The target was a phage tail protein.

Target sequence: MHLSIDSLKEAGAFTGAPIEKEITWKQGDKELTATVYVRPLSYSTAVSDLLAMNGKVDGVAGRIAASIVDEEGKPVFTPADITGEADPGRGALDGNLTIALLTVIAEVNNLGKTTSSAN

Starting minibinder sequence: SNSYLEFFEFFFPSPSEALRFVRRQLDDKERRLSPDEVDDRATLARLRAQMAKVDINDEDELEEFFKRFMRFMKRLMRKQ

In silico complex, binder last:
């Protein structure tokens, strides 16, 4: 085959296609629902972990930013959006929404196993 | 099974990092709870006390603490 993005895509050389999920969280008295697209564990998650180890990015914010994308695969959040550093007047991402996002990321990555803690 | 511990190990490189995240969430909820939400404030206070005593080398204690934390957060998330 001729090496290209299209030929590699057809050959299944790429991993981490986003998975569509619905999330629900409460904000005040309202129950909010949104559609999110989640990338499974991949290269981007590994890069985020390295940045966190070097003090460049908060580990949780980095994982959310790397995992949550829009319909076109584009990140919805920066790590600074999540920590509140992007706009101190706006503050950090809502705690209920943060928990909902972590939950759906864990769901997509099949968390629930009790076997190994190695990774 | 240690499903709650596994959840936090997925996102955090160590129990200490996970507990710092938990502390930030509890601090945020404390600022947002009204004085009239007595039961929720009492639960929050108990979680802080448990966090201060948890042995980070004891997986059963960590599992029980993270379970209680997540149940508290999910209850607040779904409150009317």
């Amino acid at each position: 085959m001729h090496l290209s993005i299209d030929s590699l895509k057809e050959a299944g050389a790429f991993t981490g296609a986003p998975i569509e999920k619905e999330i629900t969280w409460k904000q005040g008295d309202k129950e909010l629902t949104a559609t999110v697209y989640v990338r499974p564990l991949s290269y981007s998650t590994a890069v985020s972990d390295l940045l966190a180890m070097n003090g460049k990015v908060d580990g949780v914010a980095g994982r959310i930013a790397a995992s949550i994308v829009d319909e076109e695969g584009k990140p919805v959040f920066t790590p600074a959006d999540i920590t509140g550093e992007a706009d101190p007047g706006r503050g950090a991402l809502d705690g209920n929404l943060t928990i909902a996002l972590l939950t759906v990321i864990a769901e997509v990555n099949n968390l629930g196993k009790t076997t190994s803690s190695a990774n | 099974s240690n499903s709650y511990l596994e959840f936090f190990e997925f996102f955090f490189p160590s129990p200490s990092e996970a507990l710092r995240f938990v502390r930030r969430q509890l601090d945020d909820k404390e600022r947002r709870l009204s004085p009239d939400e007595v039961d929720d404030r009492a639960t929050l206070a108990r979680l802080r006390a448990q966090m201060a005593k948890v042995d980070i080398n004891d997986e059963d204690e960590l599992e029980e603490f993270f379970k209680r934390f997540m149940r508290f957060m999910k209850r607040l998330m779904r409150k009317q």

All structures and binding outcomes described here were predicted by computation rather than measured.

## Round 1

The binder received valine in place of Phe11 and glutamine in place of Arg78. Phe11, in helix 1, had packed against target Arg63, Leu102 and Ile105, while Arg78 had only grazed target Lys26 and Glu31. The modelled interface deteriorated, so the starting design remained the current lead. No reliable pose emerged; valine may have been too small to replace the ring, though neither substitution was tested alone.

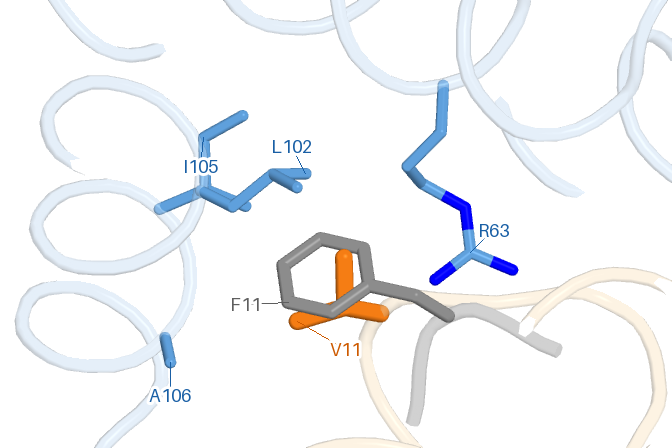
Valine (orange) in place of Phe11 (gray) is shown with target Arg63, Leu102, Ile105 and Ala106 (blue). Throughout, dashed lines are the polar contacts of just the one model drawn; the text goes by what most predictions agree on, which may be fewer bonds.

## Round 2

Histidine went in place of Asn2, in a loop, and glutamate in place of Asp28, in helix 2. Neither original residue had steadily touched the target. The modelled interaction got stronger, and both substitutions were kept. His2 made no steady contact, but Glu28 hydrogen-bonded to the backbone of target Gly95. Its extra reach perhaps outweighed repulsion from nearby target Asp94.

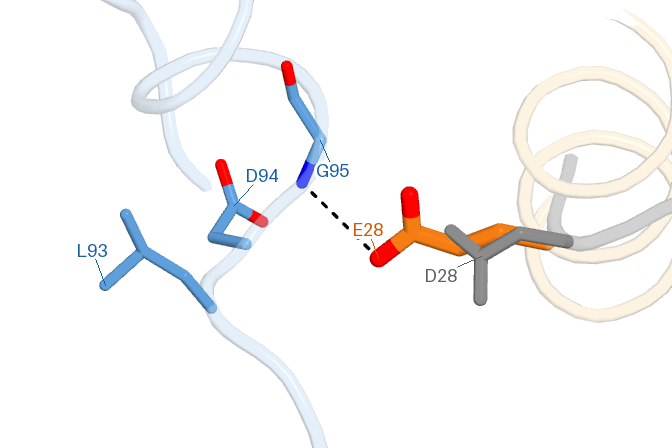
Glutamate in place of Asp28 appears with target Leu93, Asp94 and Gly95.

## Round 3

Next came phenylalanine in place of loop residue Ser14 and serine in place of Glu17 in helix 2, both positions without steady target contacts. The modelled interface deteriorated sharply, and the current lead stayed. With no dependable pose, contacts could not explain the loss.

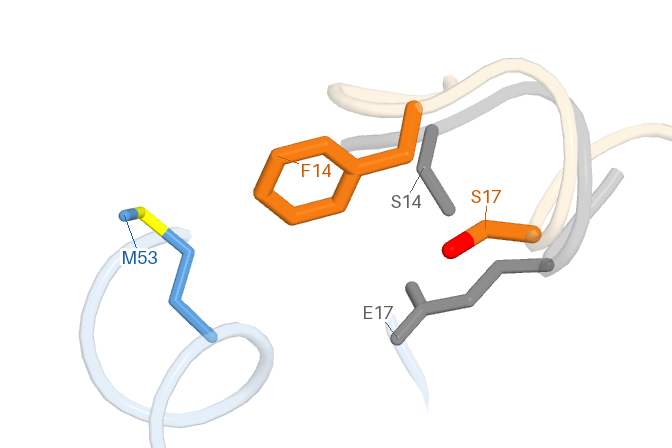
Phenylalanine in place of Ser14 and serine in place of Glu17 appear with target Met53.

## Round 4

Phenylalanine in place of Ser14 was now paired with tyrosine in place of Gln25, a helix 2 residue that had brushed target Gly95. The modelled interaction got much weaker, and both were dropped. The binder could not be placed reliably; perhaps one of the bulky rings did not fit this version of the interface.

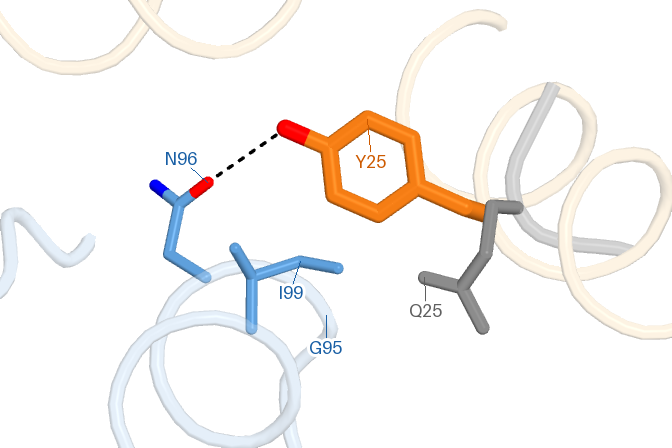
Tyrosine in place of Gln25 is shown with target Gly95, Asn96 and Ile99.

## Round 5

Tyrosine in place of Gln25 returned, alongside alanine in place of Met77, which had rested against target Asn96 from helix 4. A much weaker modelled interaction ruled out the pair. No trustworthy pose resulted, leaving added bulk at 25 and lost packing at 77 as possible causes.

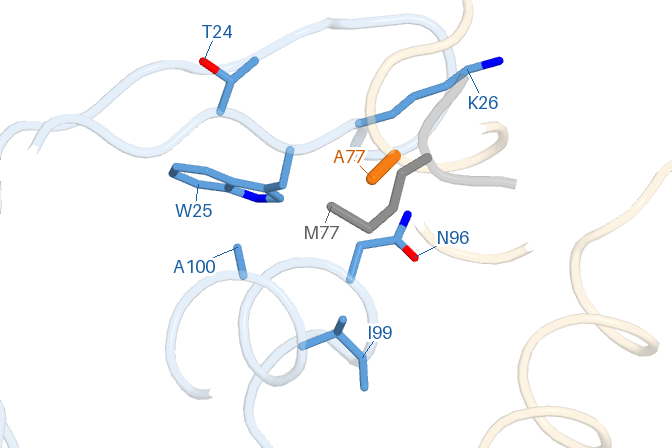
Alanine in place of Met77 appears with target residues including Trp25, Asn96 and Ile99.

## Round 6

The binder took asparagine in place of Glu28 and lysine in place of Gln80. Glu28 had bonded to the backbone of target Gly95, and terminal Gln80 had skimmed target Lys26 and Glu31. The modelled interface deteriorated, and neither was kept. Asn28 only brushed target Ala92 and Lys80 found no steady partner, so the lost hydrogen bond was a plausible cause.

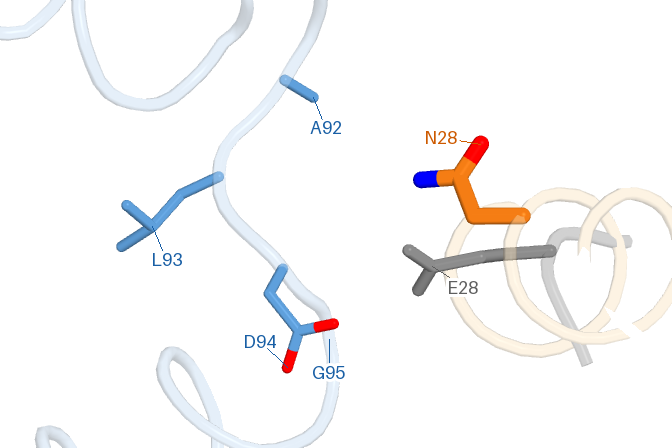
Asparagine in place of Glu28 is shown with target Ala92 through Gly95.

## Round 7

Serine in place of Glu17, which had no steady contact, was combined with alanine in place of Met73, which had packed against target Ile99 from helix 4. The modelled interface improved greatly, making this the current lead. Ala73 still met Ile99 and binder Phe69 joined it, although binder Phe11 lost target Ala106 and binder Lys29 lost its bond to target Asn96. The smaller side chain may have let helix 4 settle closer, but removing the charge at 17 could also have helped.

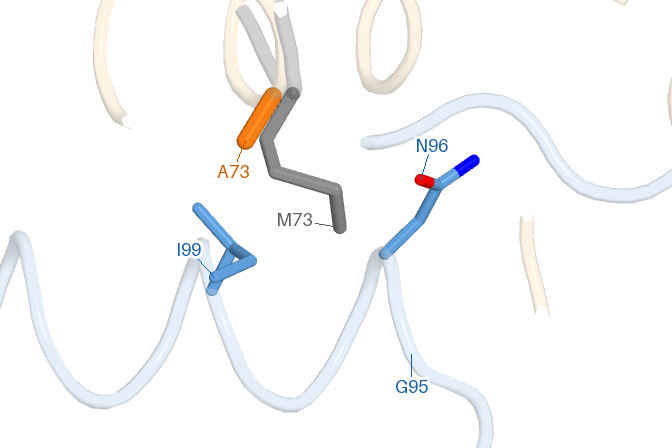
Alanine in place of Met73 appears with target Gly95, Asn96 and Ile99.

## Round 8

This round put threonine in place of Gln25 and aspartate in place of Lys74, which had lain against target Ile99 and Ala118, respectively. The modelled interaction became far weaker, and the pair was discarded. No reliable pose was found. Both replacements are shorter and less suited to helices, which may have mattered.

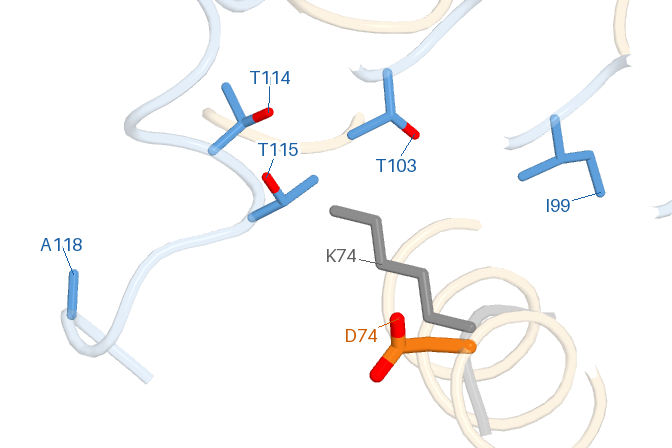
Aspartate in place of Lys74 is shown with target residues including Ile99, Thr103 and Ala118.

## Round 9

Threonine went in place of Tyr4 and asparagine in place of Lys79. Loop residue Tyr4 had packed against target Thr114 and hydrogen-bonded to target Ser117; Lys79 had grazed target Lys26. The modelled interface was essentially unchanged, and the current lead stood. Asn79 still grazed Lys26, Thr4 made no steady contact, and binder Phe10 lost target Ile105. The tyrosine's contacts apparently contributed little.

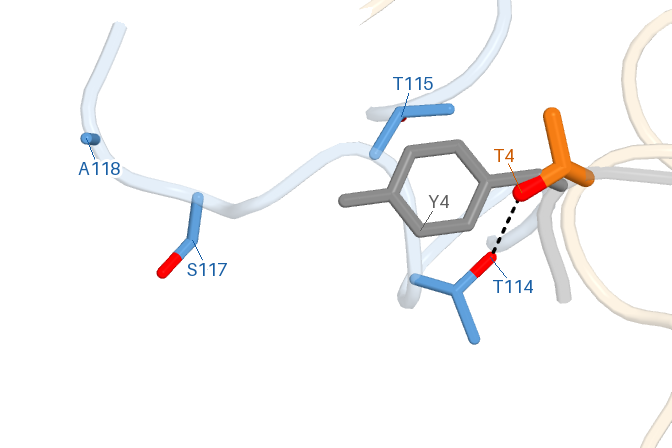
Threonine in place of Tyr4 appears with target Thr114, Thr115, Ser117 and Ala118.

## Round 10

Arginine in place of Glu28, the partner of target Gly95, came with threonine in place of Leu76, which had lightly touched target Lys26 and Asn96. The modelled interface deteriorated badly, and both were rejected. The new residues made only glancing contacts, and target Asn96 lost binder Met77 while regaining binder Lys29. Although arginine removed the like-charge pairing with target Asp94, losing the backbone bond may have cost more.

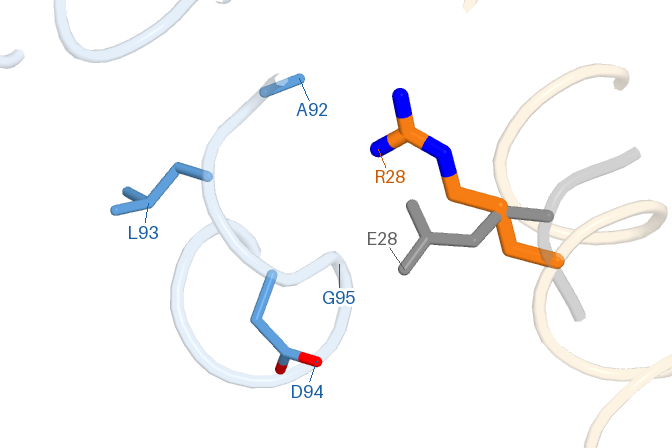
Arginine in place of Glu28 is shown with target Ala92 through Gly95.

## Round 11

Helix 4 received leucine in place of Met70 and proline in place of Ala73. Met70 had brushed target Ile99 and Thr103, while Ala73 had packed against Ile99. The modelled interaction got far weaker, leaving the current lead unchanged. Leu70 merely grazed Ile99, Pro73 grazed target Asn96, and binder Met77 lost its backbone bond to target Lys26. Proline, lacking an amide hydrogen, probably distorted the helix.

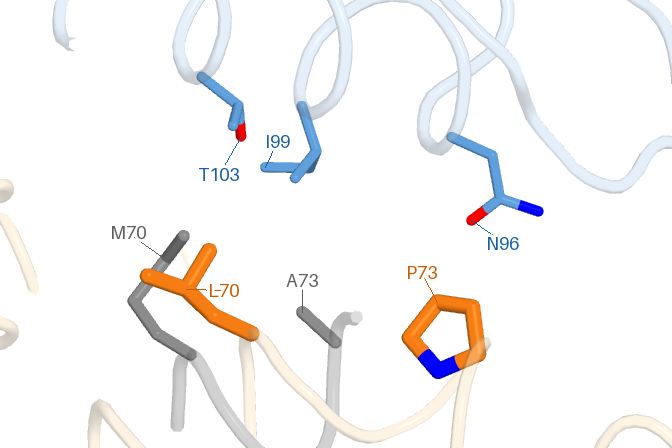
Leucine in place of Met70 and proline in place of Ala73 appear with target Asn96, Ile99 and Thr103.

## Round 12

Phenylalanine in place of Ser14 was tried with proline in place of the binder's Ala52, in helix 3. Neither old residue had a steady target contact. The modelled interface improved, and both entered the current lead.

Phe14 packed against target Asp49, Ala52 and Gly59, while Pro52 had no steady partner. Binder Ser17 gained hydrogen bonds to target Asp58 and Gly59, and the backbone of binder Glu9 bonded to target Arg63, though binder Phe7 lost target Leu102. The ring plausibly extended the interface. Since Phe14 and Ser17 had fared poorly together in round 3, any benefit seemed to depend on Ala73, Pro52 or both.

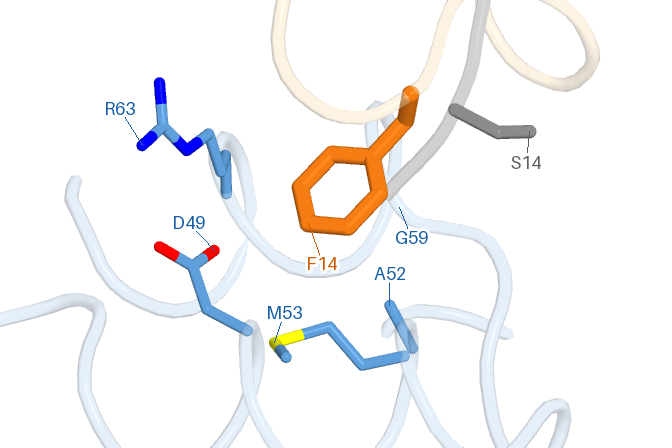
Phenylalanine in place of Ser14 is shown with target Asp49, Ala52, Met53, Gly59 and Arg63, the old binder overlaid on the new pose.

## Round 13

Serine in place of Val22 accompanied alanine in place of Met77. Val22 had no steady contact, whereas Met77 had nestled among target Trp25, Asn96, Ile99 and Ala100. The modelled interface deteriorated greatly, so neither was retained. Ala77 kept the backbone bond to target Lys26 but no longer reached Trp25 or Ala100. Side-chain length probably mattered here, although serine could also have unsettled helix 2.

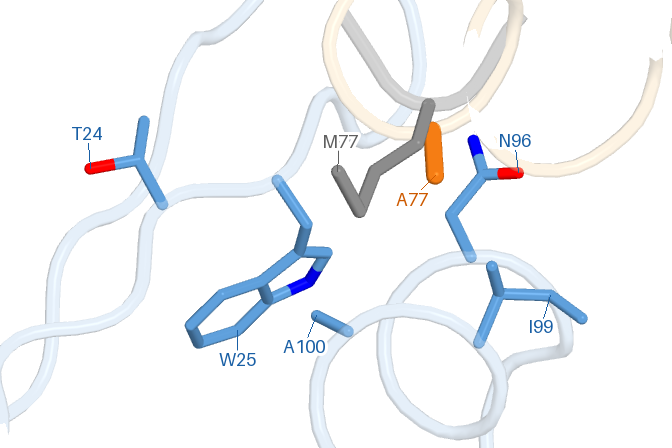
Alanine in place of Met77 appears with target Thr24, Trp25, Asn96, Ile99 and Ala100.

## Round 14

Tyrosine went in place of both Phe11, then packed against target Val60, and Arg24, which had grazed target Thr83. The result was a much weaker modelled interaction, and the current lead held. Tyr11 lay against target Leu102 and Ala106, and Tyr24 against target Ala92. A hydroxyl at 11 may have suited these nonpolar surroundings poorly.

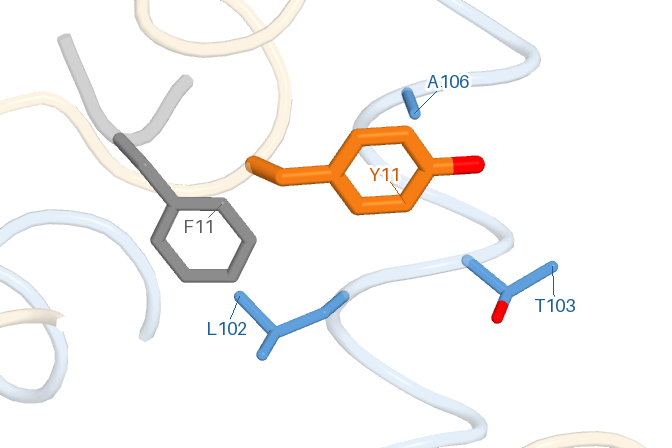
Tyrosine in place of Phe11 is shown with target Leu102, Thr103 and Ala106, the old binder overlaid on the new pose.

## Round 15

The substitutions were glutamine in place of Glu6, a loop residue skimming target Leu111 and Gly112, and methionine in place of Phe11, beside target Val60. The modelled interface deteriorated steeply, and both were dropped. Gln6 packed against Leu111 and Gly112 and Met11 kept Val60, but binder Glu9, Ser17 and Phe21 lost contacts with target Arg63, Gly59 and Val60, respectively. Flexible methionine perhaps supported this region less well than a ring.

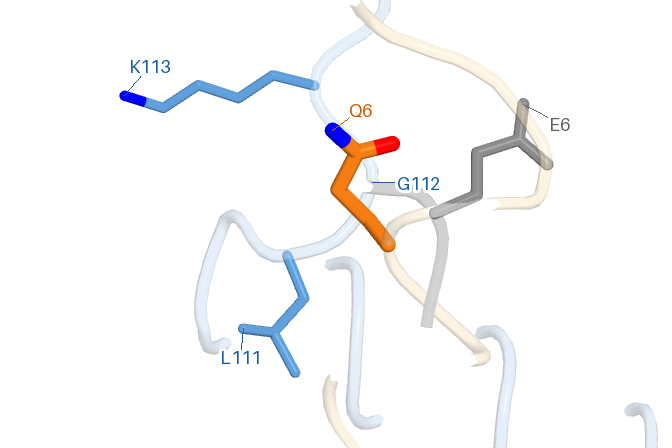
Glutamine in place of Glu6 appears with target Leu111, Gly112 and Lys113.

## Round 16

Alanine in place of Glu6 was paired with methionine in place of Gln25, which had packed against target Gly95 and Ile99. The modelled interaction got weaker, and the pair was set aside. Ala6 brushed target Asn110, Met25 retained only Gly95, and binder Phe10 lost target Leu41. Reduced packing may have contributed.

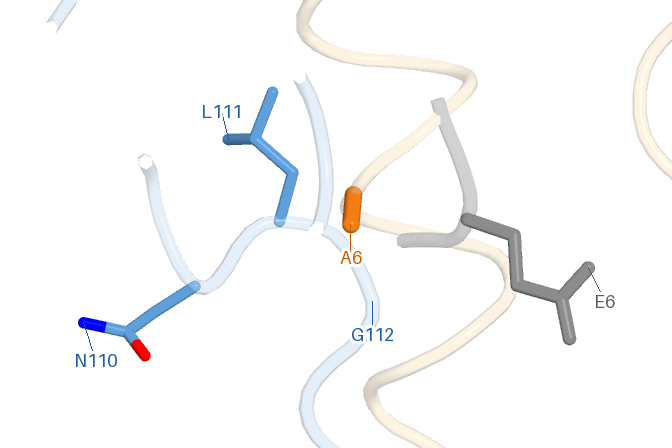
Alanine in place of Glu6 is shown with target Asn110, Leu111 and Gly112.

## Round 17

Methionine in place of Gln25 came with glutamate in place of Tyr4, which now only grazed target Thr115 and Ser116. The modelled interface deteriorated severely, and neither was kept. Glu4 had no steady contact, while Met25 met both target Gly95 and Ile99. Despite gains elsewhere, binder Phe69 lost Ile99 and binder Met70 lost target Leu102, suggesting that helix 4 sat less snugly.

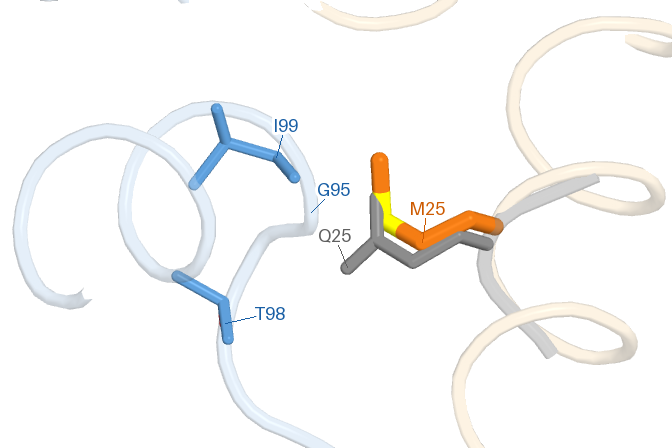
Methionine in place of Gln25 appears with target Gly95, Thr98 and Ile99.

## Round 18

Aspartate went in place of Glu6, near target Leu111, and glutamate in place of Lys29, which had brushed target Asn96 and Ile99. The modelled interaction became much weaker, and the current lead remained. Asp6 lacked a steady contact, Glu29 grazed Asn96, and binder Phe21 and Met70 each lost some packing. Another negative charge may have been unfavorable in the region of target Asp94.

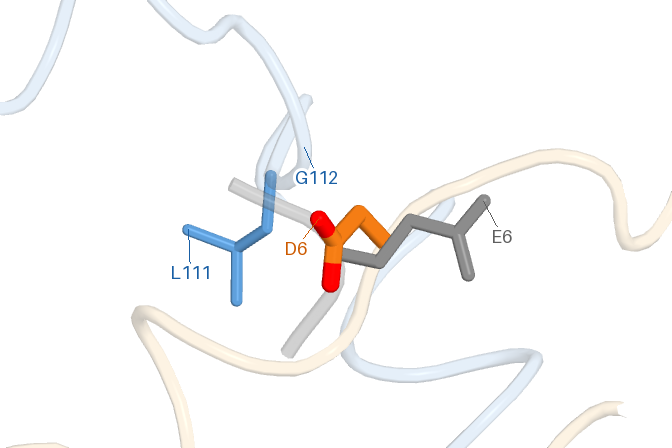
Aspartate in place of Glu6 is shown with target Leu111 and Gly112.

## Round 19

The binder received glutamate in place of Ser3, which had skimmed target Lys113, and alanine in place of Met70, which had packed against target Ile99 and Leu102. The modelled interface deteriorated greatly, and both were discarded. Glu3 only grazed target Thr114, and Ala70 made no steady contact. Binder Phe7 picked up Ile99 and Leu102, apparently without making up for the missing methionine.

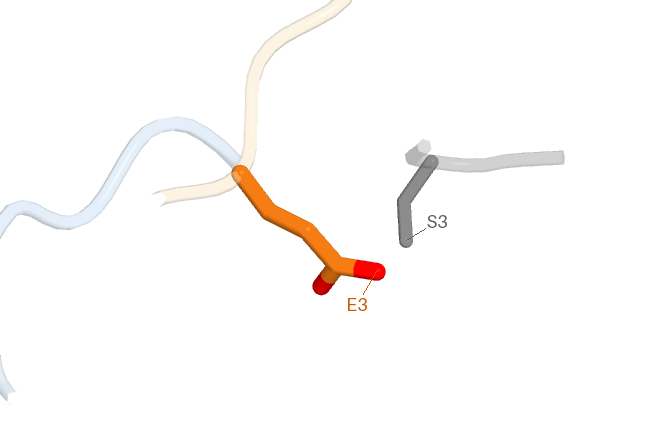
Glutamate in place of Ser3 is shown with the old binder overlaid on the new pose and no target residue close enough to draw.

## What the predictions favored

The best design came from round 12, with a far stronger modelled interaction than the start. It carried the new residues His2, Phe14, Ser17, Glu28, Pro52 and Ala73.

Final sequence: SHSYLEFFEFFFPFPSSALRFVRRQLDEKERRLSPDEVDDRATLARLRAQMPKVDINDEDELEEFFKRFMRFAKRLMRKQ

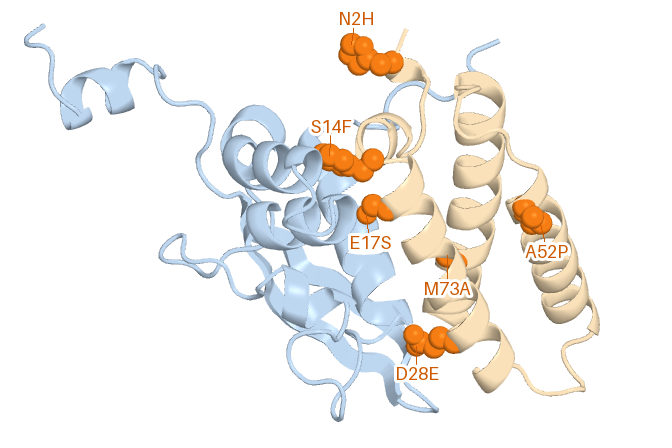
The final complex is shown with the target pale blue, the binder pale orange and the substituted side chains as orange spheres.

The predictions favored a broad nonpolar face. Binder Phe7, Phe10, Phe11 and Phe21 covered target Leu41, Val60 and the helix bearing Ile99, Leu102 and Ala106, while binder Phe14 reached target Ala52 only in the later background. Around target Ile99, helix 4 did best with long methionines at 70 and 77 and a small alanine at 73, beside Phe69.

At the polar edges, the models favored binder Ser17 bonding to target Asp58 and the adjacent backbone, and a glutamate at 28 reaching target Gly95. Binder Arg20 and Arg32 formed salt bridges with target Asp58 and Asp94, respectively.

The predictions disfavored designs that replaced binder Phe11, Gln25 or Glu28, trimmed Met70 or Met77, or put proline at 73. Because substitutions always came in pairs, each of these preferences remained an inference.